The target is a VOC family protein.

Target sequence: MLRFTMTMLLCVLGGCAAMPATQSATTVEAPEDSMQLGNFSVSLAVKDLDASRAFYEALGFRVFGGDARTYLIMQNETSTIGLFQDMFDRNILTFNPGWDRAANPLPTFEDARDLQRTLKDRGLTFSTEADESTTGPTSFILVDPDGNPILIDQHVPRPSGTRN

Starting binder sequence: DRRARFRWFMIALRLFILYVRRRIRRIQRAIASGDPDALEEIIEELEEILEKFEAFLEEFDEIAEDPDDYDDFDDLFDFDDDDDD

Folding the sequences together gives this model.
Amino acid sequence: MLRFTMTMLLCVLGGCAAMPATQSATTVEAPEDSMQLGNFSVSLAVKDLDASRAFYEALGFRVFGGDARTYLIMQNETSTIGLFQDMFDRNILTFNPGWDRAANPLPTFEDARDLQRTLKDRGLTFSTEADESTTGPTSFILVDPDGNPILIDQHVPRPSGTRN
Amino acid sequence: DRRARFRWFMIALRLFILYVRRRIRRIQRAIASGDPDALEEIIEELEEILEKFEAFLEEFDEIAEDPDDYDDFDDLFDFDDDDDD
Repeated sequence: MLRFTMTMLLCVLGGCAAMPATQSATTVEAPEDSMQLGNFSVSLAVKDLDASRAFYEALGFRVFGGDARTYLIMQNETSTIGLFQDMFDRNILTFNPGWDRAANPLPTFEDARDLQRTLKDRGLTFSTEADESTTGPTSFILVDPDGNPILIDQHVPRPSGTRN
Repeated sequence: DRRARFRWFMIALRLFILYVRRRIRRIQRAIASGDPDALEEIIEELEEILEKFEAFLEEFDEIAEDPDDYDDFDDLFDFDDDDDD
């Protein structure tokens, strides 16, 4: 018991004086093979916008955009959902490279065409592909093993800070 | 904020384009089937597409006419402000 207490005391004192620069140089917050797909939302297939709006308002979501006859964008503190009436039969996982959760442009991000190249090399199944010869807005759709669509939808051009 | 509304509108418009492409494929299959009932199905599909498209046009007009964000309107169509200088 006394040896455990002495060890903890030395770690606290040593930690203040012994924080090596190599610990701060690690890239622990970005795991190897992590990808920045962009701002996430789910696009929900709904039949009655008014009923679905009321349901998600009861969960603490608020309307953030859209048109009450066709679609609504709703957000709570952490999450974004889209409610889309009679537009598709399956819910869609949606990522927006280059936008934050308020759809403001980001100064740096991974371009959808670069993401696409990496994901093709990993052997993933695409329903649609971005034109990799372009630098403007673009999109592609992945299909997971269960047939769920994943839309990568970039509405900004390739980042200007990227050096070839 | 008009910029945010327009950007969410563009996301919704992307999903609408995907919807239209799927409906076009359904129409093509209905034409190829030779089924006498296919023509009625095609007309119903086209009418539904037009109704949704009209709703998107009305939303675009509403965004464009918002007086509180009038000064930002020209920026809605400039997708690469920082890069095209």

All structures and effects described here come from computation, and none has been measured by experiment.

The first trial changes binder Trp8 to Leu and Phe56 to Asn, and predicted affinity falls sharply. Trp8, on helix 1, originally lies against target Ile73, Thr80 and Ala103, while Phe56, on helix 2, meets target Tyr71 and Met87. The variant cannot be placed reliably on the target. Removing these large aromatic groups plausibly costs nonpolar burial, though their shares cannot be separated.

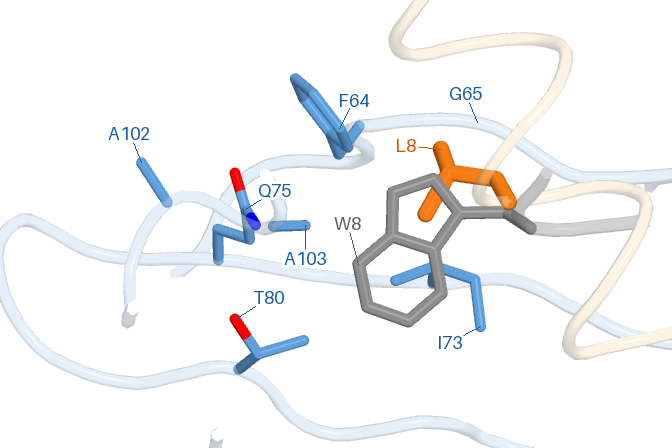
Trp8 to Leu near target Ile73, Thr80 and Ala103, with the old side chain gray, the new one orange and target residues blue. Throughout, dashed lines are the polar contacts of just the one model drawn; the text counts only contacts that most of the models share.

Changing binder Met10 to Gln and Tyr19 to Lys is expected to weaken the complex. Gln10 still touches target His155, and Lys19 keeps target Met87 while adding a hydrogen bond to the backbone of target Asp86. However, binder Trp8 loses target Thr80, and binder Phe16 loses target Met87. The polar gains may not repay this lost packing.

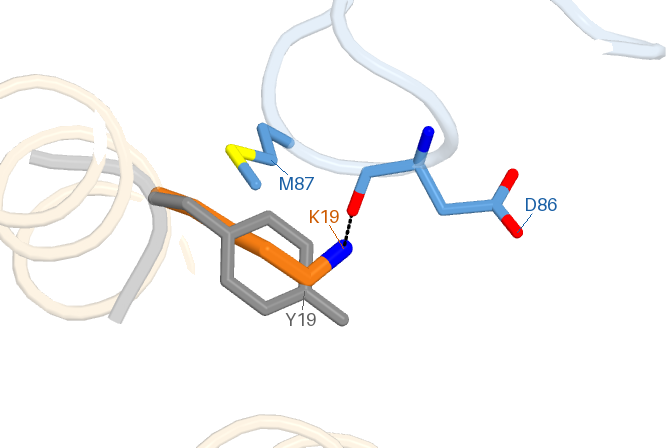
Tyr19 to Lys beside target Asp86 and Met87.

If we change binder Phe56 to Pro and Phe79 to Ile, the model predicts looser binding. Pro56 gives up the contacts with target Tyr71 and Met87, and proline also tends to disrupt a helix. Phe79, in a loop, only grazes target His155 and Ile79 makes no lasting contact, so position 56 is the likelier cause.

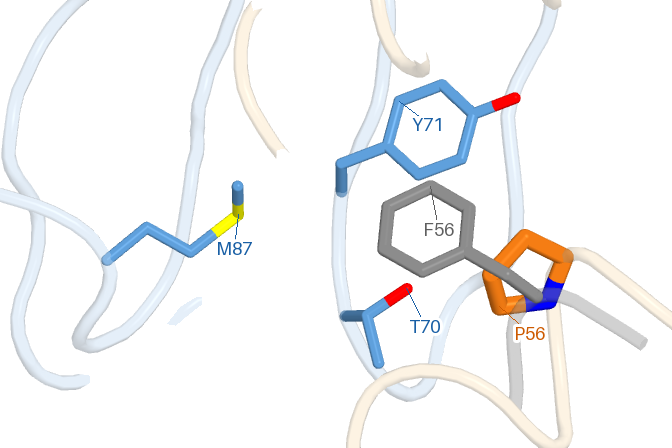
Phe56 to Pro near target Thr70, Tyr71 and Met87.

Relative to the starting design, changing binder Leu15 to Tyr and Tyr19 to Asn lowers predicted affinity. Tyr15 retains the leucine's contacts with target Phe84, Phe88 and Leu151 and hydrogen-bonds to target Ser43 and Thr94. Asn19 bonds to the target backbone at Asp86 and Met87. These gains do not explain the decline, although burying polar groups carries a cost in shed water.

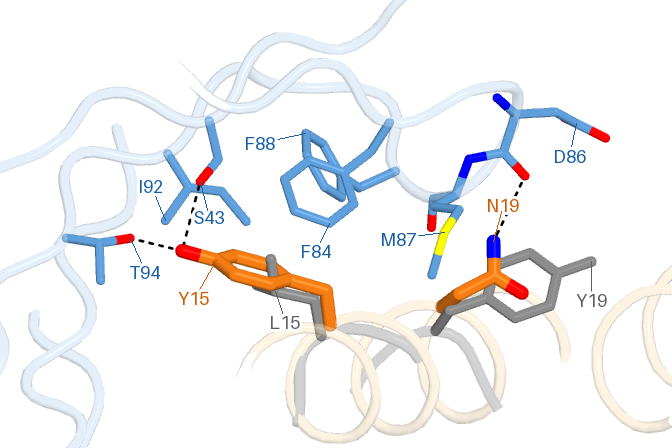
Leu15 to Tyr and Tyr19 to Asn among target Ser43, Phe84, Asp86, Met87 and Thr94.

The next trial changes binder Ala12 to Leu and Arg14 to Leu, giving a severely impaired binder in the prediction. Ala12 originally sits against target Tyr71 and Phe84, and Arg14 forms a salt bridge with target Asp153. No dependable bound arrangement emerges for the variant. Leucine cannot supply that charge at position 14 and may be too large at position 12.

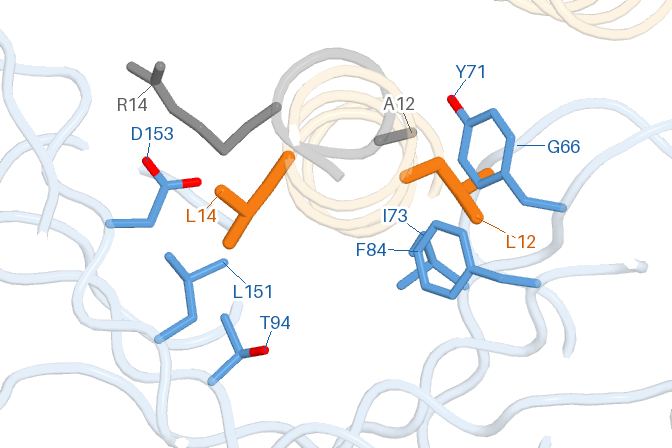
Ala12 to Leu and Arg14 to Leu, overlaid on the earlier design's pose, near target Tyr71, Phe84 and Asp153.

Changing binder Ile11 to Met and Leu18 to Ile appears favorable to modelled binding. Met11 keeps target Trp99 and trades target Asn96 for Thr94. Ile18 keeps target Ile141 and adds Leu151, while binder Trp8 now also reaches target Trp99. Both substitutions preserve nonpolar character, which suggests a gain from better matching shapes. This variant becomes the best design so far.

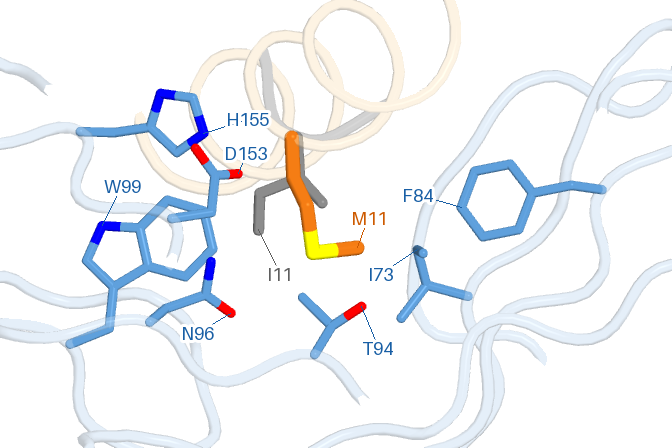
Ile11 to Met near target Thr94, Asn96 and Trp99.

Changing binder Tyr19 to Gly and Ala55 to Val improves predicted affinity. Gly19 has only slight contact with target Met87, where the tyrosine rested, but Val55 settles against target Arg69 and Thr70, which alanine scarcely reached. Binder Arg26 also gains a salt bridge with target Asp89. Either substitution could be responsible, but the ring at position 19 seems dispensable here. Both are carried forward.

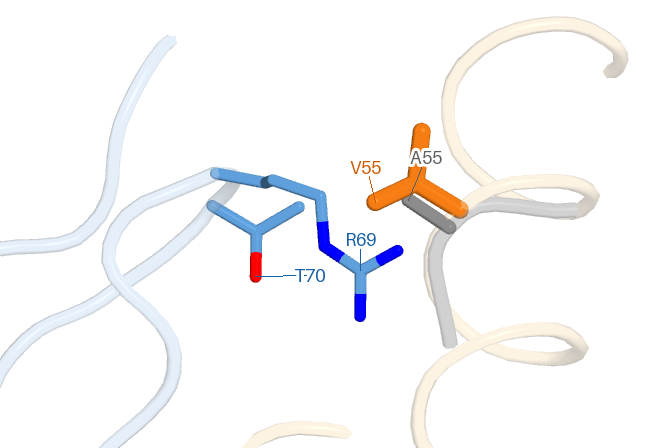
Ala55 to Val beside target Arg69 and Thr70.

Changing binder Arg22 to Lys and Ile27 to Leu is expected to leave the complex essentially unchanged. Either basic residue at position 22 merely brushes target Asp89 and Arg90, and position 27 stays clear of the target. These conservative, peripheral substitutions are not kept.

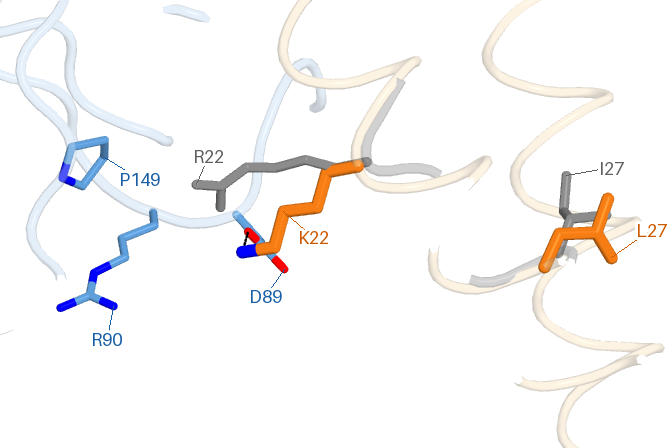
Arg22 to Lys and Ile27 to Leu, with target Asp89, Arg90 and Pro149.

If we change binder Ala12 to Phe and Leu15 to Tyr, predicted binding becomes much looser. Tyr15 again hydrogen-bonds to target Ser43 and Thr94, while Phe12 keeps target Tyr71 but exchanges Phe84 for Met87. The binder shifts, parting its Met10 from target His155 and its Phe16 from target Met87. Both enlargements of Ala12 accompany large losses, which suggests limited room, although neither is tested alone.

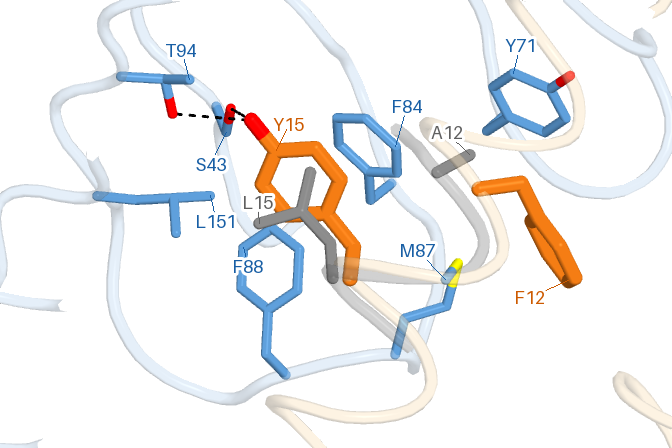
Ala12 to Phe and Leu15 to Tyr among target Ser43, Tyr71, Phe84, Met87 and Thr94.

Against the best design so far, changing binder Arg7 to Lys and Glu59 to Asn lowers predicted affinity. Lys7 keeps target Trp99 but loses Ala103 and Pro105, and its hydrogen bond moves from the target backbone at Ala103 to His155. Asn59 bonds to target Asp67, relieving a pairing of like charges, but abandons the glutamate's hydrogen bond to target Tyr71. The longer original side chains seem better suited to these sites.

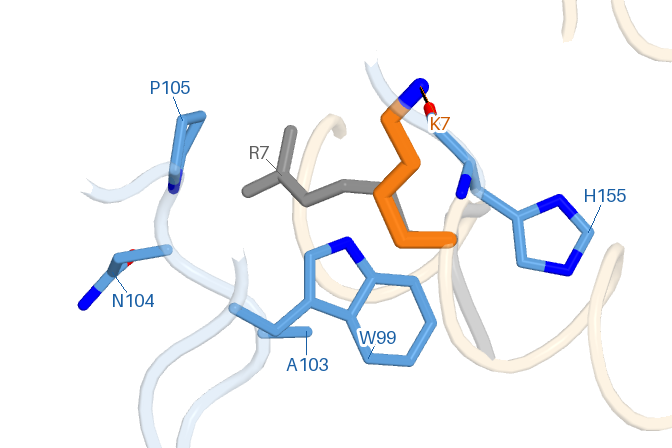
Arg7 to Lys near target Trp99, Ala103, Pro105 and His155.

The next trial changes binder Lys52 to Ile and Asp72 to Ala, and the predicted result is an improved binder. Ile52, on helix 2, stays against target Asp86 and Met87 but gives up target Thr70 and a hydrogen bond to the backbone of target Gln85. Position 72, on helix 3, makes no lasting contact in either form. A nonpolar neighbor may suit target Met87, though the contacts do not establish the source of the gain. Both substitutions join the best design so far.

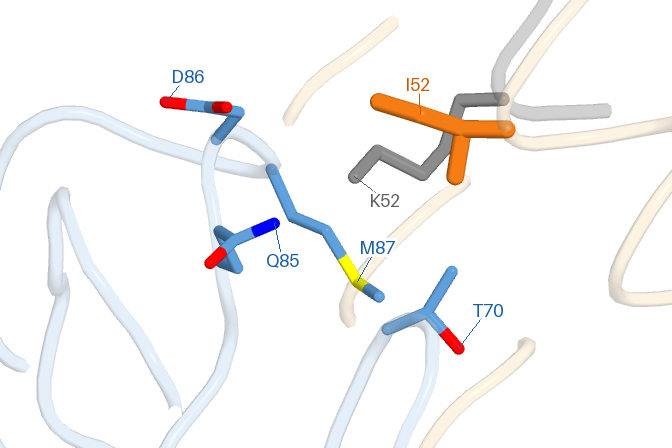
Lys52 to Ile near target Thr70, Gln85, Asp86 and Met87.

Changing binder Met10 to Leu and Arg22 to Lys seems inconsequential for modelled binding. Leucine rests on target His155 as methionine does, and Lys22 only skims target Asp89 and Arg90. Position 10 appears to accept either nonpolar side chain. Neither substitution is retained.

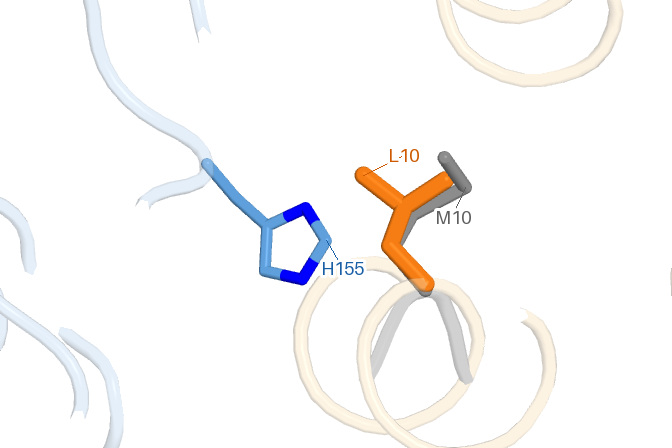
Met10 to Leu beside target His155, with the old binder overlaid on the new pose.

Changing binder Trp8 to Leu and Glu59 to Tyr greatly weakens predicted affinity. Leu8 keeps target Ile73 and Ala103 and reaches Phe64, but loses Trp99 and Ala102. Tyr59 leaves target Tyr71 and hydrogen-bonds to the backbone of target Gly66, and the binder moves on the surface. Both trials containing Leu8 fare very poorly, suggesting that the broad indole matters, though each includes another substitution.

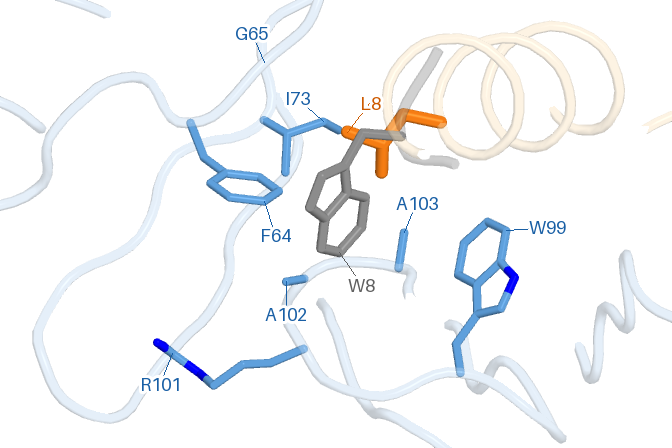
Trp8 to Leu among target Phe64, Ile73, Trp99, Ala102 and Ala103.

Changing binder Ala38 to Glu and Glu48 to Asn is expected to leave the complex about as stable as before. Position 38 does not engage the target. Asn48 removes a negative charge near target Asp86, but that repulsion may be weak to begin with. The pair is not kept.

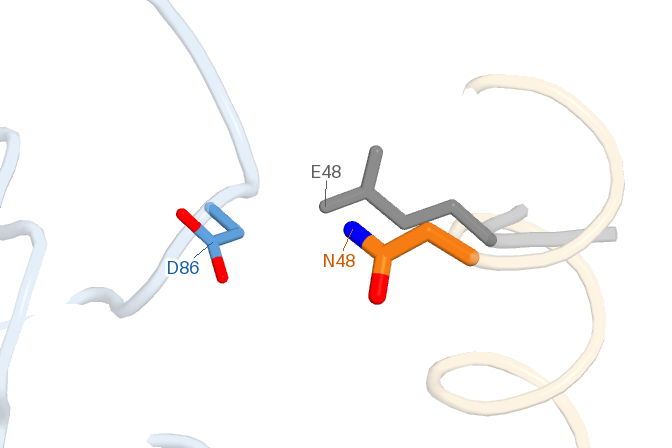
Glu48 to Asn beside target Asp86.

If we change binder Arg22 to Lys and Asp61 to Glu, predicted binding holds steady. Both substitutions conserve charge, and neither position has a lasting target contact before or after. The best design so far stands.

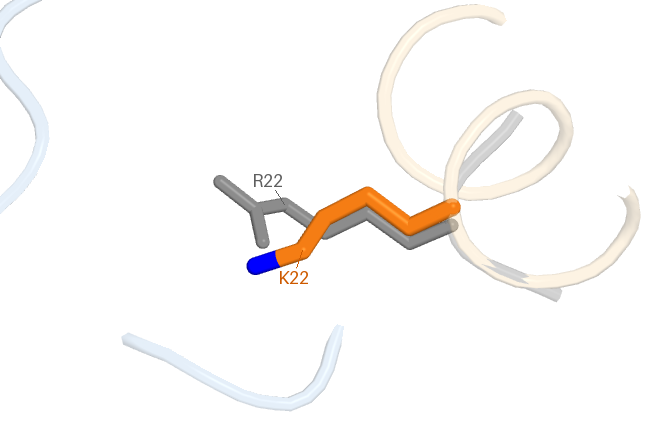
Arg22 to Lys, with no target residue close enough to be drawn.

The best design overall carries Ile11 to Met, Leu18 to Ile, Tyr19 to Gly, Lys52 to Ile, Ala55 to Val and Asp72 to Ala. It is predicted to bind far better than the starting design, with a confidently modelled interface.

Final binder sequence: DRRARFRWFMMALRLFIIGVRRRIRRIQRAIASGDPDALEEIIEELEEILEIFEVFLEEFDEIAEDPDDYDAFDDLFDFDDDDDD

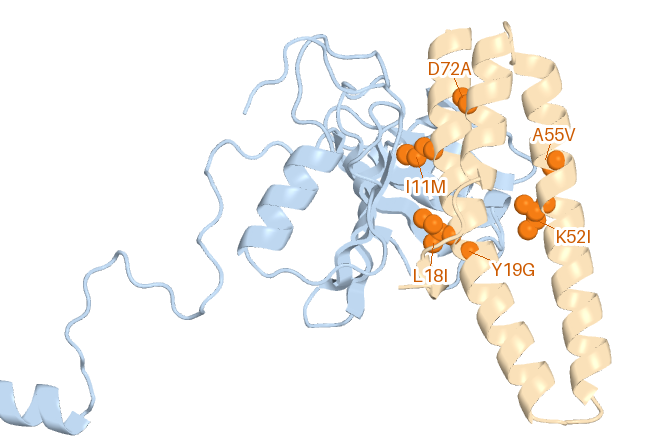
The final complex, with the target pale blue, the binder pale orange and side chains that differ from the start as orange spheres.

For this target, the predictions favor a closely fitted nonpolar face on binder helix 1. It has tryptophan at position 8 against target Ile73 and Trp99, a small residue at 12 against target Tyr71 and Phe84, and leucine at 15 against target Phe84, Phe88 and Leu151. Methionine at 11 and isoleucine at 18 extend it to target Trp99 and Ile141. Binder Arg7 and Arg14 add polar links to the target's Ala103 backbone and Asp153.

On binder helix 2, the predictions favor phenylalanine at 56 against target Tyr71 and Met87, branched nonpolar residues at 52 and 55, and glutamate at 59 bonded to target Tyr71. The peripheral substitutions tried at 22, 27, 38, 48 and 61 make little difference.

The predictions argue against shrinking binder Trp8, enlarging Ala12, placing tyrosine at 15, or replacing Arg7, Arg14, Phe56 or Glu59 with the residues tried. Since every trial pairs substitutions, these preferences remain inferences. Across the trials, extra hydrogen bonds repeatedly fail to bring a predicted gain, while every improvement accompanies a change in nonpolar packing.